The binder covered a largely helical face of the putative Fis-like DNA-binding protein, where a strip of hydrophobic side chains ran between charged edges and ended at an acidic loop. Structures and outcomes alike were computed, so every change in binding described here is a prediction and not a measurement.

Target sequence: MNAVRLPVAEAAKQTSSQSASQSALSECVSRTVRRYLADIGDAECSEGLHAMVLREVEGPLLREVMAFHEGNQSRAAAALGINRATLRKKLAIYGLL

Starting design, a 94-residue minibinder: SSEEEKKERMKAHANLQFELGKAFMKGMVKPIVKIAKSGKKGAKAKAKKAMKHLREDFQAFMKDIKAAMKALGDPNLEEVEEEEKELLKYMAAQ

The two are predicted to dock like this:
């Protein structure tokens, strides 16, 4: 399996024909969470997993998209696929205003 | 030209994938540590096993990322390798 896996960039080149089934990041997330739940079992704290993971993903995402668009909230919101008001609220949460 | 623009977009995509994957892996450390500190019976042993698997899953993801960046001639590869080492050290210290 690992020996035949396409590199992330090559998988991206094929995204238009494979977008519904193959993302290296999506497969990594699925495998990692599945093994985490299996490993932790009944010891899991059901609160906070979403928030803990989301903060680590969303903060850097917003920072980099804003930097790319040179601080233009309207262009950054369009690139993220969310409305400008939502983006502004999130930027405030992460101290990026 | 068009091929050079396509290559630059692929580099940007690979770097975004790296940042998202790194952030996700960092995000998974916190719940594991919380469980290790929970005081529940057997939780510390389970958390230790989960952290070992998290490091393995991160290394597998990084192998794909580095291969893609190398194929593209991405100058950011060296920095990415250093960040990988730092996060692996962080995971091991938990």

Two binder helices lay against this face. The first placed Leu20, Phe24 and Met28 on the hydrophobic strip, while the second brought His53, Glu56 and Asp57 to an edge formed by the target's Arg31, Arg35 and Asp39.

The first mutant, I32R+D57F, altered both helices. Binder Ile32 had rested on target Tyr36, and binder Asp57 had formed salt bridges with target Arg31 and Arg35. Once these edits were in the sequence, predicted affinity was lower, and the starting design was kept. The mutant could not be placed reliably on the target, so its contacts are unknown. Losing either the hydrophobic contact or the charge pairing could have been responsible.

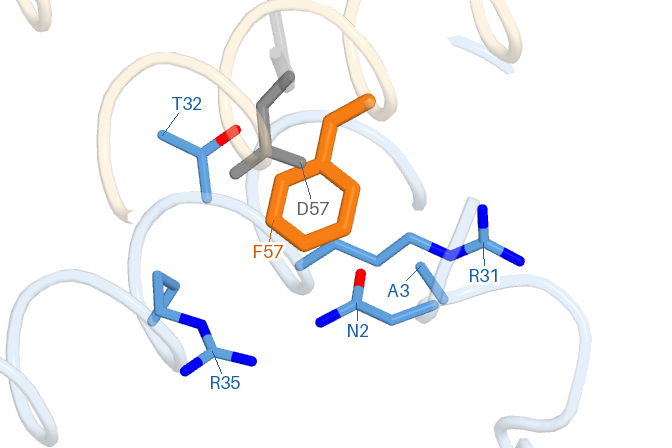
The D57F site near target Arg31, Thr32 and Arg35, with the old side chain in gray, the new one in orange and target residues in blue. Dashes in these pictures mark polar contacts in a single prediction; a bond that most other predictions lack is treated as absent in the text.

P31R replaced a first-helix proline that had lain against target Tyr36, Leu49 and Met52. The binder with P31R was predicted to be a far stronger hit and became the best design so far. The arginine kept those neighbors, reached target Cys45, hydrogen-bonded to Tyr36 and the Glu47 backbone, and formed a salt bridge with Glu44. Its long stem probably suited the hydrophobic patch while its charged tip suited the acidic loop. Removing a proline may also have steadied the helix.

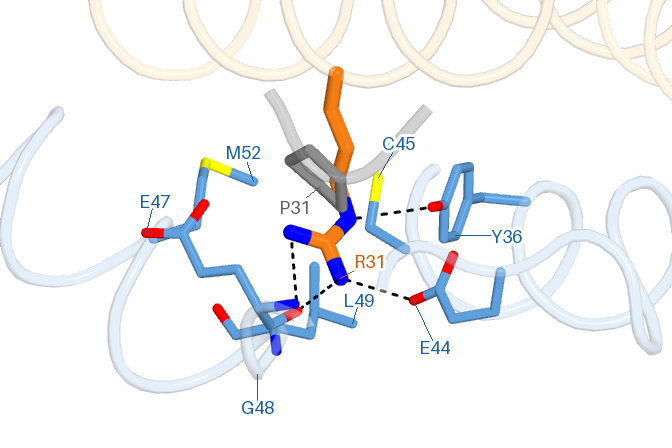
P31R among target Tyr36, Glu44, Cys45, Glu47, Leu49 and Met52.

K6I+L20V changed two first-helix residues: Lys6, which had no lasting contact, and Leu20, which touched target Leu25 and Leu61. The binding prediction was essentially unchanged from the best design so far, and neither edit was kept. Ile6 stayed out of the interface, while Val20 met target Leu25 and Val57, apparently trading one hydrophobic partner for another.

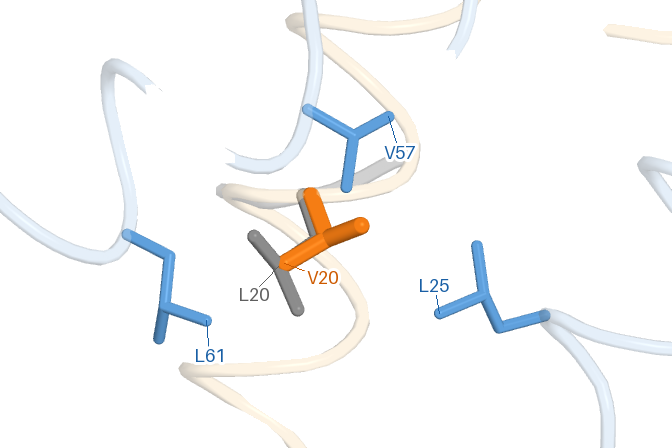
L20V beside target Leu25, Val57 and Leu61.

R31H+F61M exchanged the binder's arginine at the acidic loop and its second-helix Phe61, which sat on target Ala24, Leu25 and Cys28. With both edits in place, modelled affinity was far lower, and they were dropped. Met61 kept the same partners. His31 still hydrogen-bonded to target Tyr36 but did not reach Glu44, Cys45 or Glu47. That lost reach seems the likelier cause, although the methionine may have contributed.

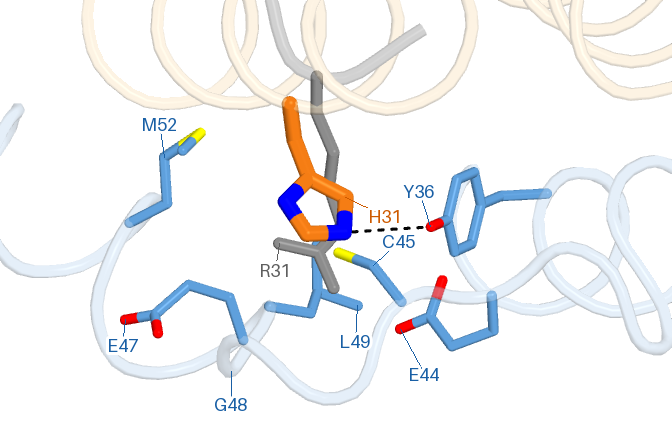
R31H with target Tyr36, Leu49, Met52 and the loop around Glu44.

In A50K+D57E, both edits fell on the second helix. Ala50 had nestled against target Asp39 and Ile40, and Asp57 had touched target Arg31 and Thr32 while pairing with Arg35. This binder was predicted to be much weaker than the best design so far and was set aside. Glu57 paired with both target arginines, but Lys50 lay against target Tyr36 and bonded to its backbone. The salt bridges from binder Lys30 to target Glu56 and from binder Arg31 to target Glu44 disappeared, suggesting that the longer side chains disturbed the fit of the neighboring helix.

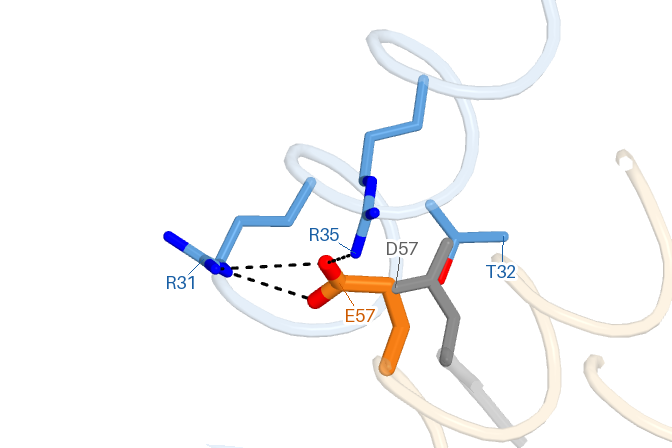
D57E facing target Arg31, Thr32 and Arg35.

K46Y replaced a second-helix lysine that touched target Ile40 and paired with Asp42. Computed binding stayed about the same, so the lysine remained. The tyrosine lay against target Ile40 and Ala43, perhaps making up in packing what it gave away in charge.

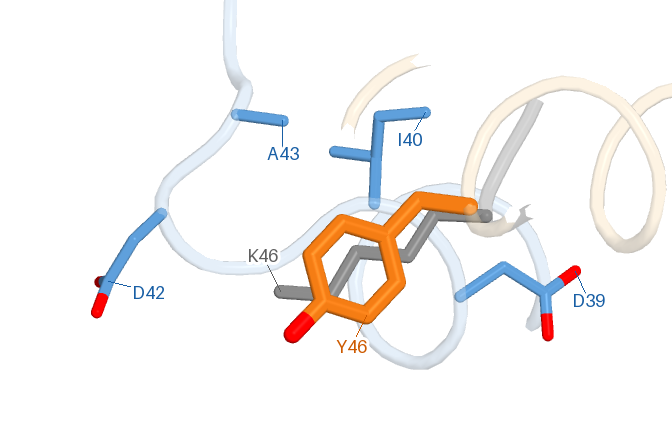
K46Y near target Ile40, Asp42 and Ala43.

K46Q+L54G changed that lysine again, along with Leu54, which only grazed target Thr32 from the same helix. Once the pair was introduced, expected affinity was much as before, and it was not carried forward. Gln46 touched target Ile40 and hydrogen-bonded to its backbone, while Gly54 had no persistent partner. Taken with K46Y, this suggested that the salt bridge to target Asp42 was replaceable.

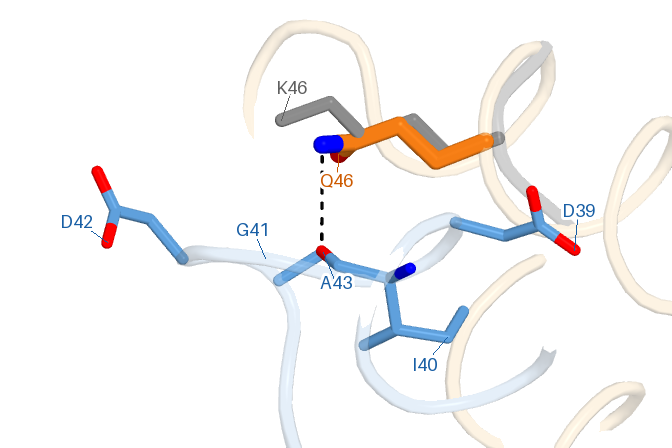
K46Q alongside the target stretch from Asp39 to Ala43.

A47I enlarged a second-helix alanine that just brushed target Ile40. The binder with A47I was a comparable hit in the prediction, and the alanine stayed. The isoleucine found no steady contact, so its added hydrophobic surface seemingly went unused.

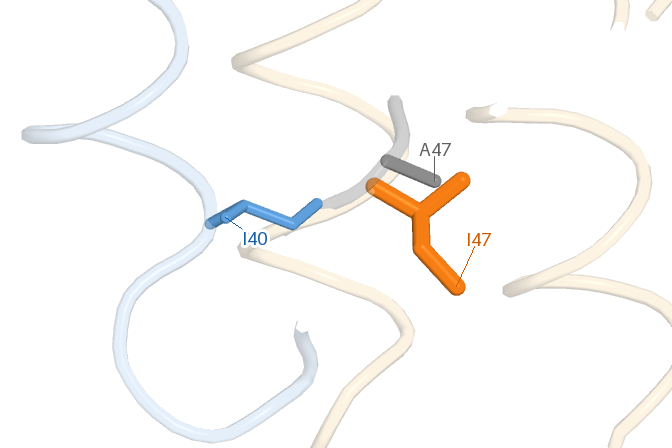
A47I and target Ile40.

A23G+R31H altered two first-helix residues: Ala23, in faint contact with target Glu56, and the arginine that spanned target Tyr36 and the acidic loop. Predicted binding weakened relative to the best design so far, and the mutant was discarded. The binder shifted on the target, with Gly23 skimming Glu56 and Val57, and His31 again holding Tyr36 but missing the loop. Both the shorter reach of histidine and the tendency of glycine to loosen helices could have mattered.

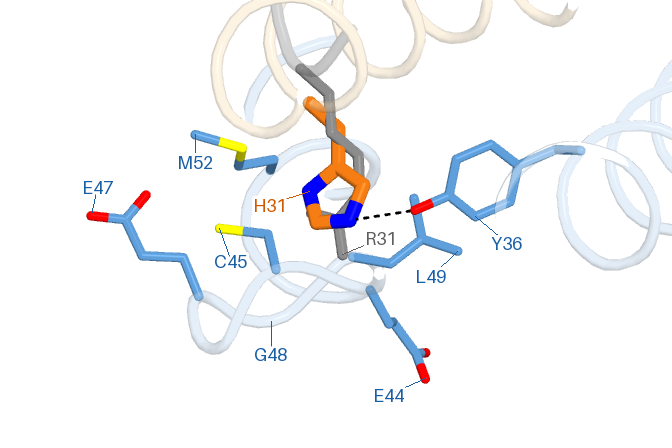
R31H amid target Tyr36, Glu44, Cys45, Leu49 and Met52.

L20Y put an aromatic ring where the first-helix leucine had met target Leu25 and Leu61. With this edit, computed affinity was lower, and the leucine was retained. Tyr20 kept both partners and added target Val57, so the contacts alone do not explain the loss. Since valine had been tolerated, the site may prefer a compact aliphatic group to a bulky ring with a hydroxyl.

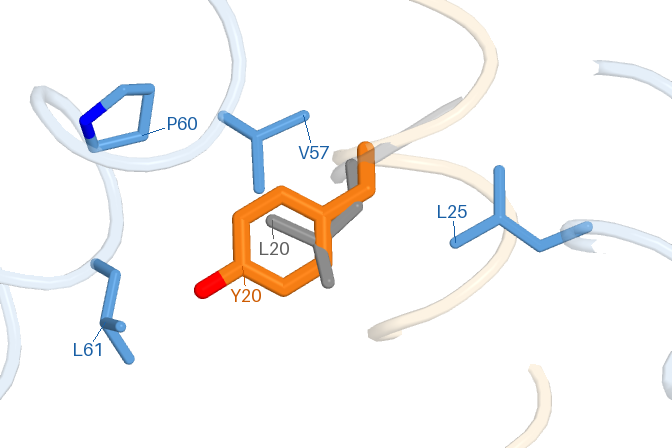
L20Y against target Leu25, Val57, Pro60 and Leu61.

Q17L replaced a first-helix glutamine that touched target Leu25 and hydrogen-bonded to its backbone. The resulting binder was predicted to be on a par with the best design so far and was not adopted. Leu17 rested on target Ser21 and Leu25, and this packing may have offset the missing hydrogen bond.

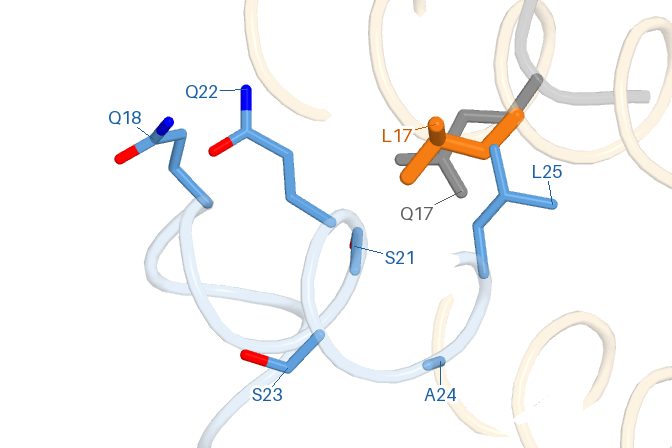
Q17L near target Ser21, Ala24 and Leu25.

L16F changed the adjacent binder residue, which scarcely reached target Leu61. The binding prediction hardly moved, and Leu16 stayed. Phenylalanine made fuller contact with target Leu61, but apparently too little was gained to matter.

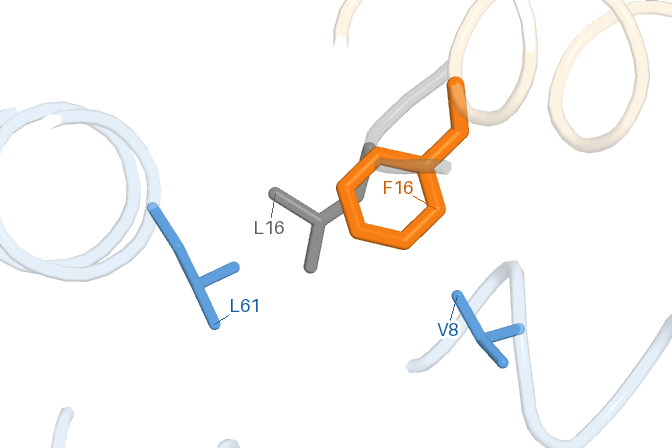
L16F with target Val8 and Leu61.

F18H+E19F swapped two first-helix residues, neither of which had been in steady contact with the target. Once both were in the sequence, predicted affinity was far higher, and this mutant became the best design so far. His18 remained unengaged, whereas Phe19 settled on target Pro60 and Glu64. Binder Gln17 also gained a hydrogen bond to the backbone of target Ala24, though that bond had appeared in earlier mutants without any overall gain. The ring plausibly helped by extending the buried surface, but neither edit was tested alone.

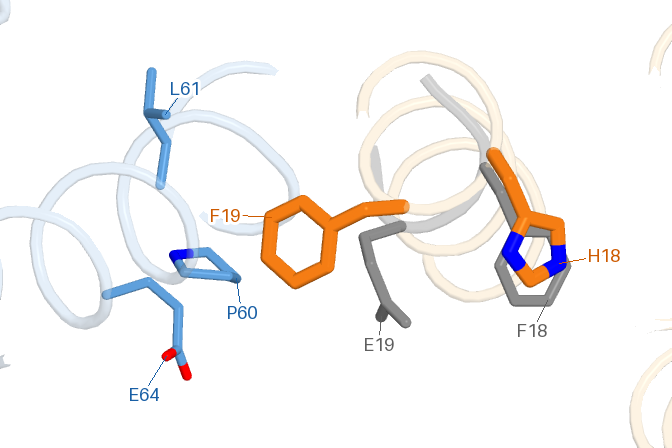
F18H+E19F near target Pro60, Leu61 and Glu64.

R31Y, made on this new background, replaced the binder arginine that bonded to target Tyr36, Glu44 and the Glu47 backbone. The binder with R31Y was modelled as a weaker hit, so arginine was kept. Tyrosine filled much the same site and hydrogen-bonded to target Glu44 and the backbone of Gly48 and Leu49. A neutral ring apparently could not stand in for the salt bridge and the particular hydrogen bonds of arginine.

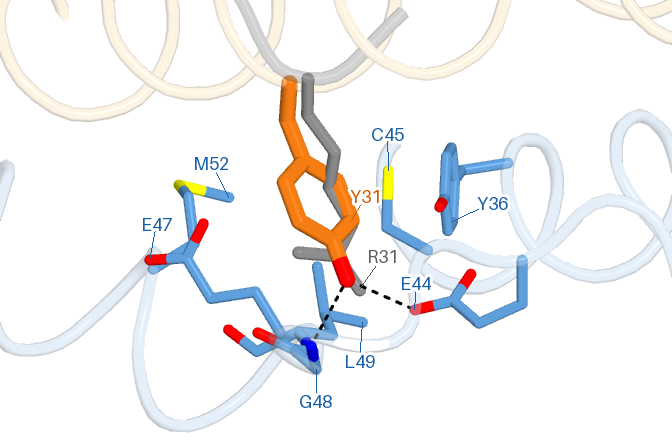
R31Y among target Tyr36, Glu44, Cys45, Gly48, Leu49 and Met52.

R31E+I35L reversed the charge of that arginine and reshaped binder Ile35, one turn along, which had touched target Tyr36, Ile40, Ala43 and Cys45. Predicted binding fell sharply, and both edits were rejected. The binder moved, with Glu31 touching target Met52 and pairing with Arg55, and Leu35 keeping only target Ile40. Binder Lys34 and Lys40 also lost contacts with the acidic loop. Repulsion between the glutamate and that loop is a reasonable explanation, though the leucine's share is unknown.

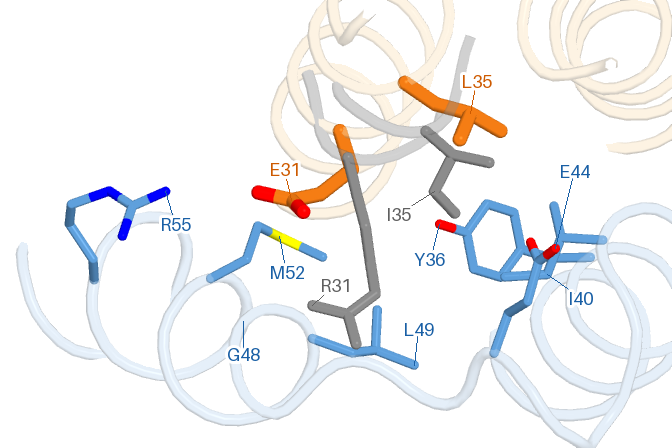
R31E+I35L with target Tyr36, Ile40, Glu44, Met52 and Arg55.

M25Q+H53R involved both helices. Met25 had lightly touched target Cys28 and Thr32, while His53 had lain against target Arg35 and Asp39, hydrogen-bonding to the aspartate. With these edits, expected affinity was lower, and neither was kept. Gln25 touched target Cys28 and hydrogen-bonded to Thr32. Arg53 formed a salt bridge with target Asp39 but also came close to Arg35, where repulsion between like charges may have outweighed the new bonds.

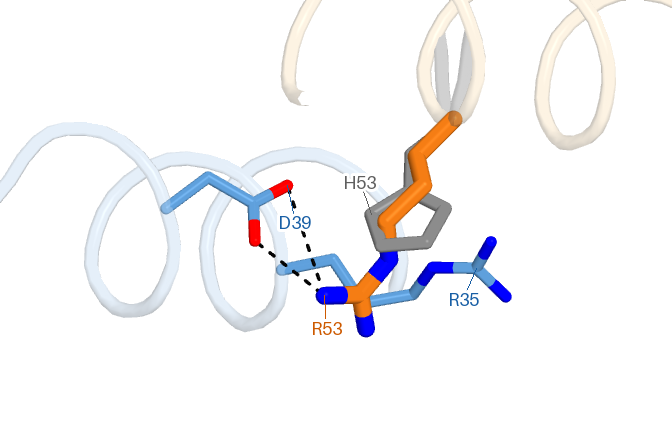
H53R beside target Arg35 and Asp39.

F19Y+R31A added a hydroxyl to the binder ring on target Pro60 and Glu64 and shortened the arginine at the acidic loop. This binder was predicted to be far weaker than the best design so far and was not retained. Tyr19 only brushed target Pro60, and Ala31 reached only target Met52. Both sites lost contact, so either edit or both could account for the decline.

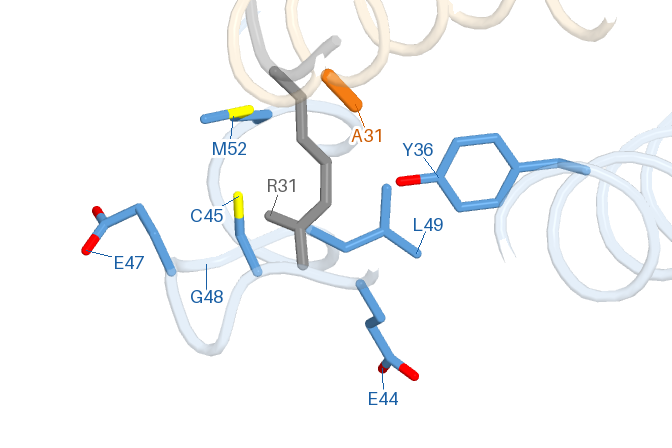
R31A with target Tyr36, Glu44, Cys45, Leu49 and Met52.

The best design overall carried P31R+F18H+E19F. It was predicted to bind far better than the starting design, with a confidently modelled interface.

Final sequence: SSEEEKKERMKAHANLQHFLGKAFMKGMVKRIVKIAKSGKKGAKAKAKKAMKHLREDFQAFMKDIKAAMKALGDPNLEEVEEEEKELLKYMAAQ

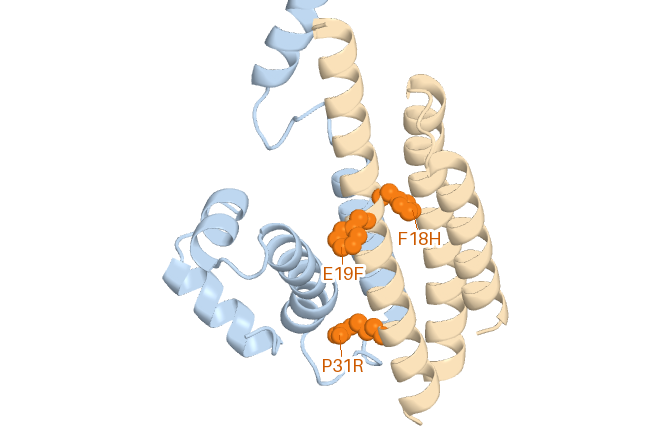
The whole final complex, with the target in pale blue, the binder in pale orange and the side chains changed by P31R+F18H+E19F as orange spheres.

For this target, the predictions favored a binder that held both ends of the hydrophobic strip. At one end they favored arginine at binder position 31, lying across target Tyr36, Leu49 and Met52 and pairing with Glu44. At the other they favored phenylalanine at position 19, on target Pro60 and Glu64, though it was only seen together with His18. Binder Leu20, Phe24, Met28, Ile32, Ile35 and Phe61 supplied the remaining hydrophobic packing, and His53, Glu56 and Asp57 matched the charged edge, although most of these were never tested singly. Binder positions 16, 17, 46 and 47 accepted the substitutions tried without clear gain.

The predictions argued against replacing binder Arg31 or putting tyrosine at position 20. Less certainly, because the edits came in pairs, they also disfavored long side chains at position 50, a positive charge at position 53 beside target Arg35, and giving up binder Ile32 or Asp57.